Engineer: The target is acyloxyacyl hydrolase, with the sequence MSTGVGIFNMVGAVNDDGYNHTPAELNLEYQSGTRFYGIGYMLGLLANTDGGVDGYGGLYANIALSPHWILTPEAGIGGYRQGQSKNMGSTFLFRLELGLAYQLPGKQRIGIKIAHLSNADLYRRNPGENELLITYSLPLN

The starting minibinder is SARARVRARYEALLAKPDRTEEDEEEIRFLRAVLENGGPPLQGPPGSDEYYPDPFSLAPPYLRLFFHLWHRV

This is the structural model for those sequences.
């Protein structure tokens, strides 16, 4: 189970409709223990301080770069509720994630995650948003 | 070569007397690297096991990720 705190709509994002905030974000993500050719599934939820919420699911892989350093690509799809947050041009969004974490002796992982949320130009507007998170992950067993 | 360096480190650790827990973890990792021919996969937090990465996922995903990051 992973938790993250950080910022939503950070640098490199298109700001249209007058929205130029970078609200704080809380993220919660479950990674399965089930492996299909070394790939698992994940389910996640984020909320930001402007009332934006996104629920998503997809695939992850944890790539061991050393006994301690782990690089985690993730890709998925989800549904976005704007609240008072950024208008993303659609409810349906793709999510891409890239995490880098250090695994501690107790098997917790502390790291950073960057993410990209967009509709991949499937809709007329695709402003997108980018995220930066500090993550803490712990074993469920 | 990089593979030769990994094998040399692996063999040096196997020959080491009085190995620490950290040494044992490095041995498991290096064995997985040698068997996979590159960085292996690992399970979620709490897993000690390494898995093969037959698709070599990092390079193609990194290219896609940063391509899309720049198109926003």
């Amino acid at each position: 189970m992973s938790t993250g705190v950080g910022i939503f709509n950070m640098v490199g994002a298109v700001n249209d409709d007058g929205y130029n905030h970078t609200p704080a974000e809380l993220n919660l993500e479950y990674q399965s223990g089930t492996r299909f050719y070394g790939i698992g599934y994940m389910l996640g939820l984020l909320a930001n301080t402007d009332g934006g919420v996104d629920g998503y699911g997809g695939l992850y892989a944890n790539i061991a770069l050393s006994p301690h350093w782990i690089l985690t690509p993730e890709a998925g799809i989800g549904g976005y509720r704007q609240g008072q947050s950024k208008n993303m041009g659609s409810t349906f969004l793709f999510r891409l994630e890239l995490g880098l974490a250090y695994q501690l002796p107790g098997k917790q992982r502390i790291g950073i995650k960057i993410a990209h949320l967009s509709n991949a130009d499937l809709y007329r507007r695709n402003p997108g948003e980018n995220e930066l998170l500090i993550t803490y992950s712990l074993p469920l067993n | 070569s990089a593979r030769a360096r990994v094998r040399a480190r692996y063999e040096a650790l196997l020959a080491k007397p009085d190995r620490t827990e950290e040494d044992e973890e490095e041995i498991r990792f290096l064995r997985a690297v040698l068997e996979n021919g590159g960085p292996p996969l690992q399970g979620p937090p709490g897993s000690d096991e390494y898995y093969p990465d037959p698709f070599s996922l990092a390079p193609p995903y990194l290219r896609l990720f940063f391509h899309l990051w720049h198109r926003v």

Analyst: All structures and outcomes here are computed rather than measured, with each edit's effect inferred from how a structure prediction rates the interface.

Engineer: What does R71I do, in the binder's third helix?

Analyst: It comes out about level with the starting design. Binder R71 only grazes target D121, and isoleucine finds no lasting partner, so there seems to be little at stake here. The starting design remains the baseline, the best so far and the one each new mutant is built on.

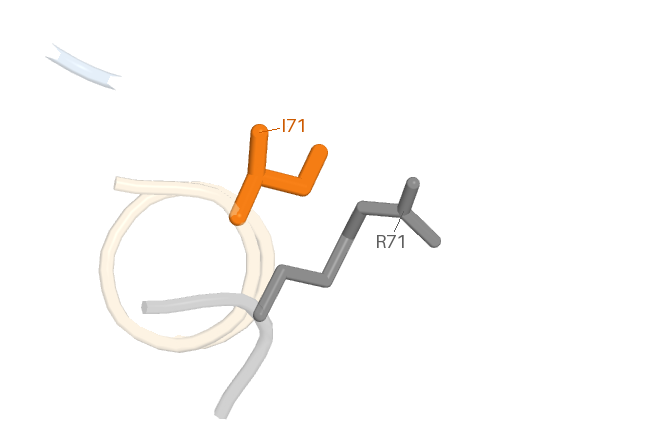
R71I with the old binder overlaid on the new pose, the old side chain gray and the new one orange; target residues, blue in close-ups, are too distant to appear. These views use one predicted model apiece and draw its polar contacts as dashes; the text goes by what most predictions agree on, which may be fewer bonds.

Engineer: And F65L, in the same helix?

Analyst: It is predicted to be tolerated, without a gain. The phenylalanine lies against target L96, E97, L98, I114 and A115. Leucine keeps L96 and L98 and picks up target P73. A smaller hydrophobic side chain apparently covers this largely nonpolar patch well enough. The baseline keeps F65.

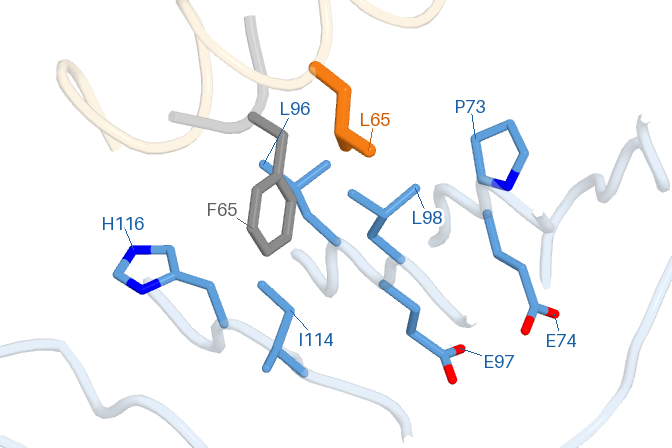
F65L beside target P73, L96, E97, L98 and I114.

Engineer: What about E25T/Q42I, in the second helix and the loop after it?

Analyst: That mutant is predicted to bind more tightly. Binder position 25 only brushes the target with either side chain. Position 42 keeps its backbone-to-backbone hydrogen bond with target N62, and although another hydrogen bond to N62 goes, isoleucine now nestles against target N62, A64 and I70. That nonpolar packing is the likelier cause, but this pair alone cannot separate the edits. Both enter the baseline.

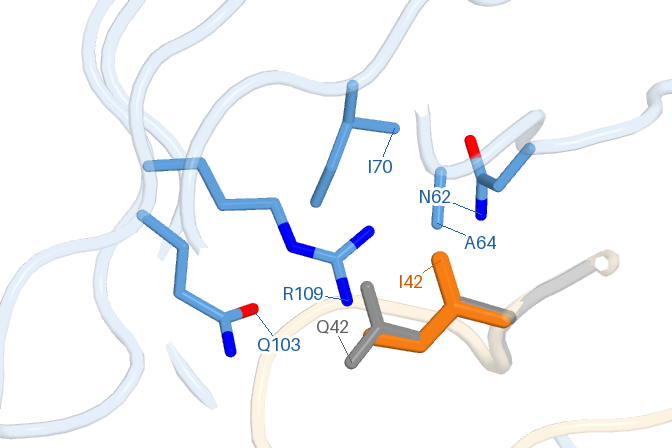
Q42I among target N62, A64, I70, Q103 and R109.

Engineer: How does T25N/L62K fare, with one edit in the second helix and one in the third?

Analyst: It is inferior by the score. Binder N25 stays at the fringe, near target P67 and K107. Binder L62 rests on target L71, whereas lysine holds no steady contact, and nearby binder F65 loses target L96 and E97. Putting a charge against a hydrophobic surface is a plausible cost, though T25N may contribute. Neither edit is kept.

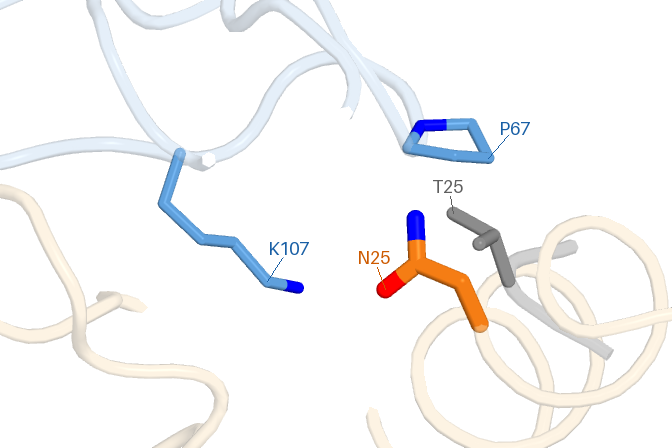
T25N near target P67 and K107.

Engineer: What happens with L41M/Y50L, both in the binder's long loop?

Analyst: The pair is expected to reduce affinity. Binder L41 touches target G38 and I63, but methionine retains only G38. Binder Y50 leans on target A64, which the shorter leucine scarcely reaches. Each edit gives up some packing, so either or both could be responsible. The baseline is unchanged.

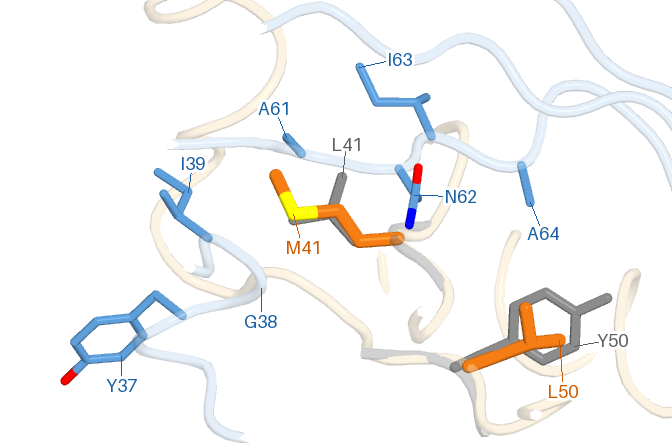
L41M and Y50L with target Y37, G38, N62, I63 and A64.

Engineer: And G43Q, in that same loop?

Analyst: It comes out behind in the prediction. The backbone of binder G43 hydrogen-bonds to target N62 and R109. Glutamine bonds to target N62 and Q103, but the pose moves, and the backbone bond to target A64 passes from binder P40 to L41. Glycine, with no side chain and unusual backbone freedom, probably lets the loop line up better along the target strand. G43 stays.

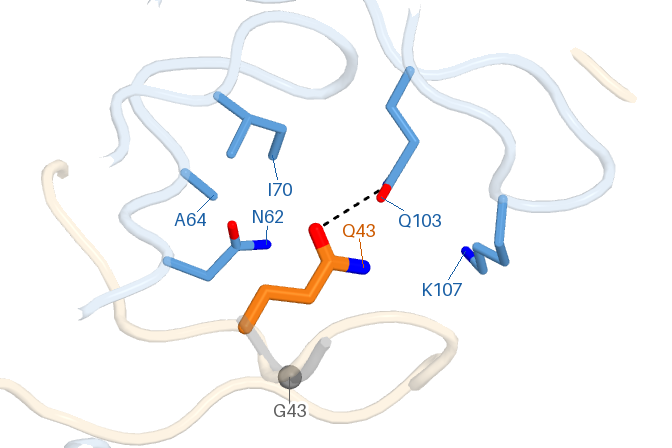
G43Q with the old binder overlaid on the new pose, showing target N62, A64, I70, Q103 and K107.

Engineer: What does A58R do in the third helix?

Analyst: It makes little difference to the score. Binder A58 touches target I63, while arginine settles on nothing. Its long, flexible side chain may simply turn toward solvent, and the small alanine contact seems dispensable. The baseline keeps alanine.

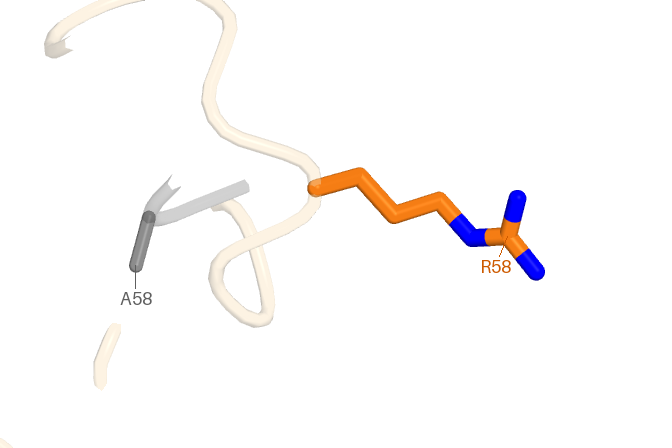
A58R with the old binder overlaid on the new pose and no target residue near enough to draw.

Engineer: How about F29P, in the second helix?

Analyst: It is predicted to be severely damaging. Binder F29 spreads its ring across target A64, L65, S66 and P67. With proline, the binder cannot be placed reliably, so there are no new contacts to interpret. Proline removes the aromatic surface and also lacks the amide hydrogen that a helix uses for bonding. Either loss could matter, and F29 stays.

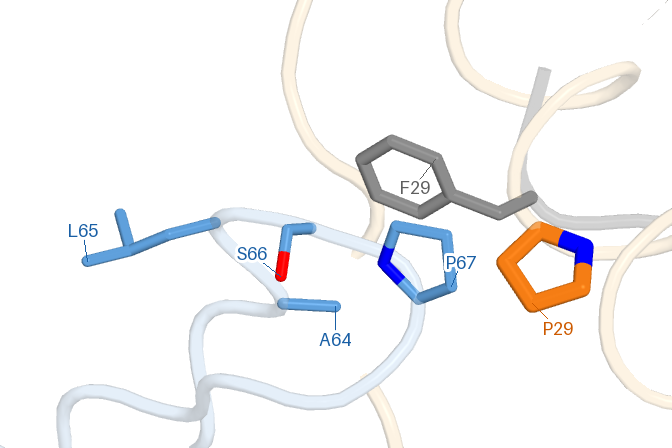
F29P with target A64, L65, S66 and P67.

Engineer: Back in the loop, what does I42W give?

Analyst: This mutant is predicted to bind more weakly. Tryptophan preserves the backbone pairing with target N62 and the packing on A64 and I70. It no longer packs against N62, but extends to target P67, H68 and Q103. That wider reach does not explain the decline; perhaps the bulky ring fits less comfortably than compact isoleucine. I42 is retained.

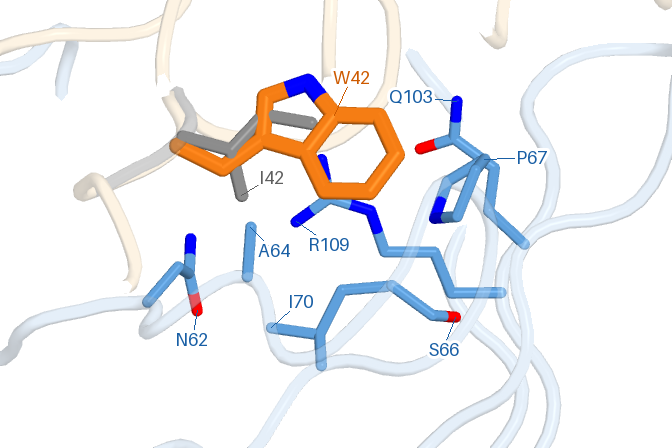
I42W among target N62, A64, P67, I70 and Q103.

Engineer: And R71Q, at the end of the third helix?

Analyst: It is expected to leave affinity about the same. Neither the baseline's arginine nor the glutamine engages the target consistently. Together with R71I, this suggests a position indifferent to charged, polar or nonpolar chemistry. R71 remains.

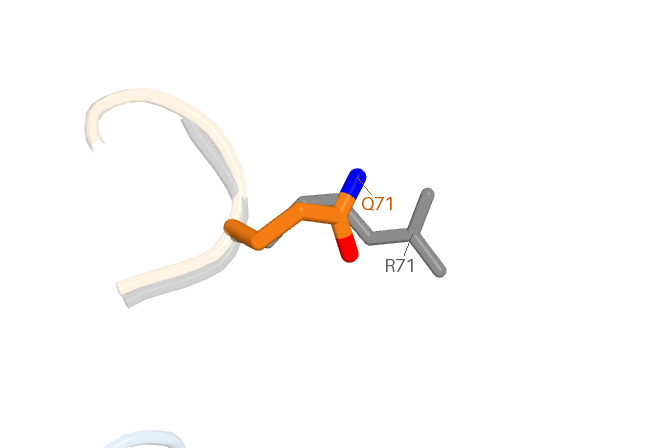
R71Q, with no target residue within drawing distance.

Engineer: What about I42Q, restoring the original loop residue?

Analyst: It is inferior to the baseline by the score. Glutamine still pairs its backbone with target N62, but the packing against target N62, A64 and I70 disappears, as does that of binder D48 on target K107. Because binder T25 is still present, this isolates position 42 and supports isoleucine as a source of the earlier gain. I42 stays.

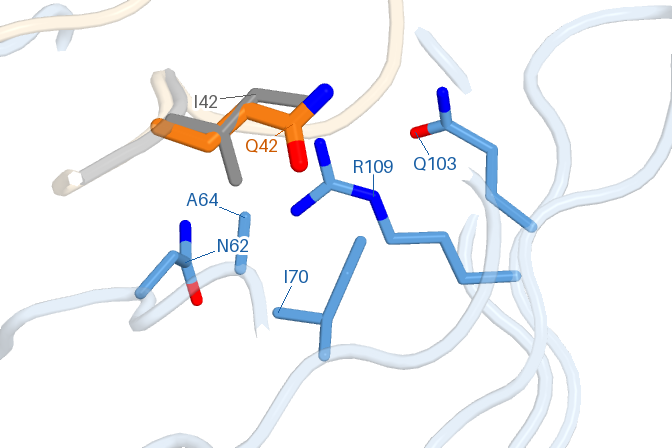
I42Q beside target N62, A64, I70, Q103 and R109.

Engineer: What does Y51P do, farther along the loop?

Analyst: It comes out far ahead in the prediction. Binder Y51 lies against target R35 and G38, whereas proline only skims R35. The new contacts arise elsewhere: the backbone of binder L41 hydrogen-bonds to target R35, binder P44 meets target S32, and binder L57 meets target Y37. Meanwhile, binder D48 and Y50 let go of target K107 and A64, respectively. Proline restricts the backbone and may favor a loop shape that seats its neighbors better, or removing the tyrosine may make room. Y51P joins the baseline.

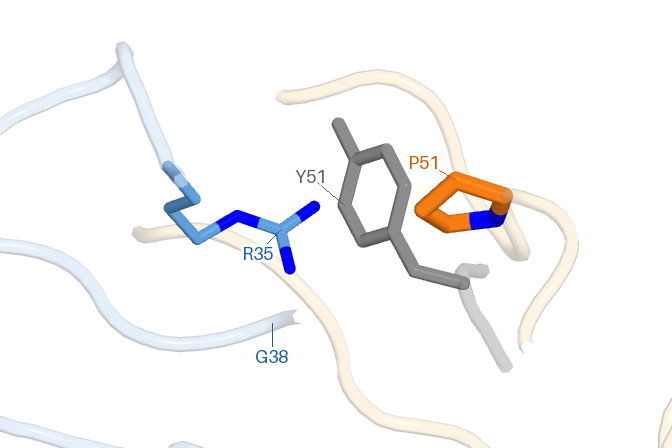
Y51P near target R35 and G38.

Engineer: How does the loop pair I42M/P44D compare?

Analyst: It is predicted to bind much more weakly. Binder M42 keeps the same partners as isoleucine. Binder P44 covers target Q31, S32 and G33, but aspartate reaches only G33. The backbone bonds from binder L41 to target R35 and from binder G43 to target N62 also vanish. Trading a rigid ring for a charge may unsettle the loop, although methionine cannot be cleared. Both edits are dropped.

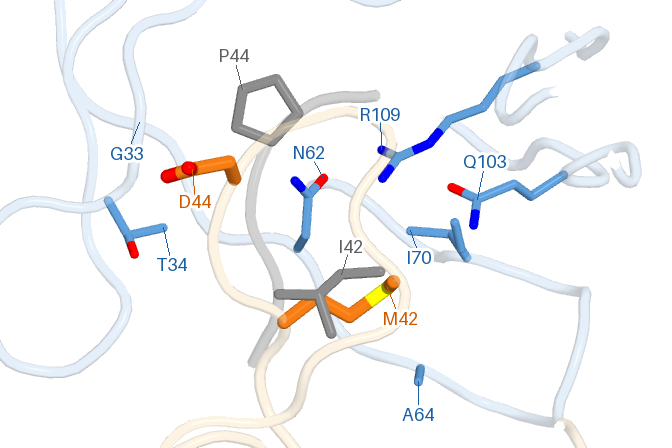
I42M and P44D with target G33, T34, N62, A64 and I70.

Engineer: And P40E/L62K, in the loop and third helix?

Analyst: That is expected to reduce affinity sharply. In the baseline, binder P40 both packs and pairs its backbone with target A64, while binder L62 sits against target I63 and L71. The mutant yields no trustworthy pose. Both edits put charges where nonpolar side chains meet nonpolar partners, which may be the reason. L62K again comes with another edit, so its own share is unknown. Neither is kept.

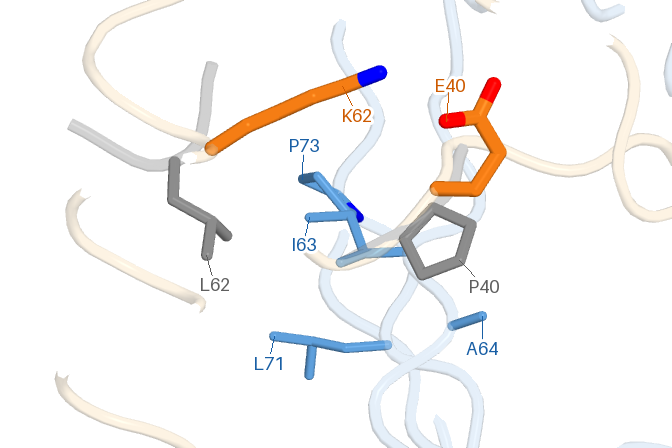
P40E and L62K with target I63, A64, L71 and P73.

Engineer: What happens with L41Y/P51L, both in the loop?

Analyst: It falls far behind in the prediction. Binder Y41 keeps target G38 and I63 and adds Y37 and A61, but loses the backbone bond to target R35. Binder L51 now presses on R35, while binder P44 and P45 lose target S32 and P139, respectively. This partly undoes the changes seen with Y51P, which fits a role for proline in shaping the loop, though L41Y could also hurt. The baseline stands.

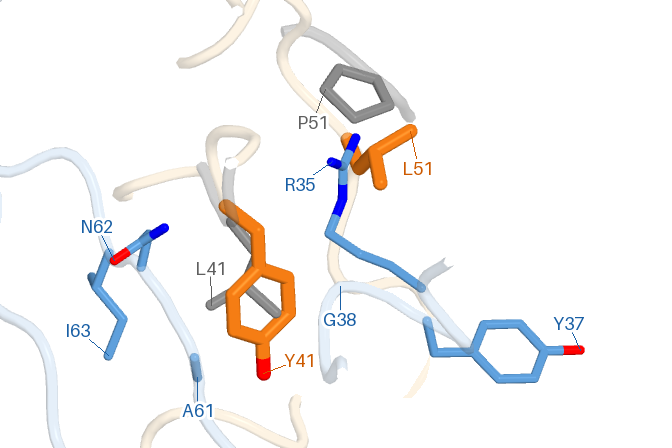
L41Y and P51L among target R35, Y37, G38, A61 and I63.

Engineer: What about E22Q, in the second helix?

Analyst: It is predicted to be tolerated, with no advantage. Binder E22 hydrogen-bonds to target H68 and rests against it, while glutamine makes no persistent contact. That interaction therefore seems to contribute little, perhaps because water competes for such polar groups. E22 stays.

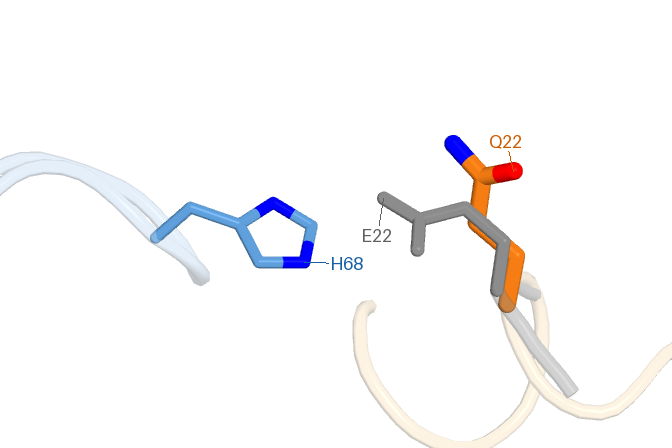
E22Q beside target H68.

Engineer: Which design is best overall?

Analyst: The one carrying E25T/Q42I/Y51P, which is far superior to the start by the score and has a confidently predicted interface. Its sequence is SARARVRARYEALLAKPDRTEEDETEIRFLRAVLENGGPPLIGPPGSDEYPPDPFSLAPPYLRLFFHLWHRV

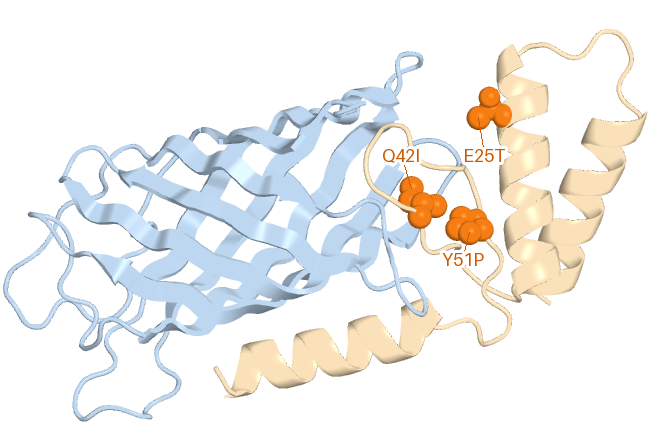
The whole final complex, with the target pale blue, the binder pale orange and the side chains changed by E25T/Q42I/Y51P as orange spheres.

Engineer: So what does this target want from a binder?

Analyst: The predictions favor a binder loop whose backbone, at positions 40 and 42, pairs with the target strand at A64 and N62. Position 42 does best with a medium-sized hydrophobic side chain against target A64 and I70, isoleucine beating both glutamine and tryptophan. Glycine is preferred at binder position 43 and proline at 51, probably for loop shape. Keeping binder P40, L41 and P44 also looks favorable, though that evidence comes from paired edits.

On the helices, the predictions favor nonpolar contacts: binder F29 on target A64 through P67, binder L62 on target I63 and L71, and phenylalanine or leucine at binder 65 on target L96 and L98. Binder W69 and V72 extend that surface but are untested, while binder positions 22, 58 and 71 accept the substitutions tried. The predictions argue against proline at binder 29, against glutamine at 43 and, less certainly, against charges at 40, 44 and 62. A larger side chain that merely touches more of the target is not enough to improve predicted binding.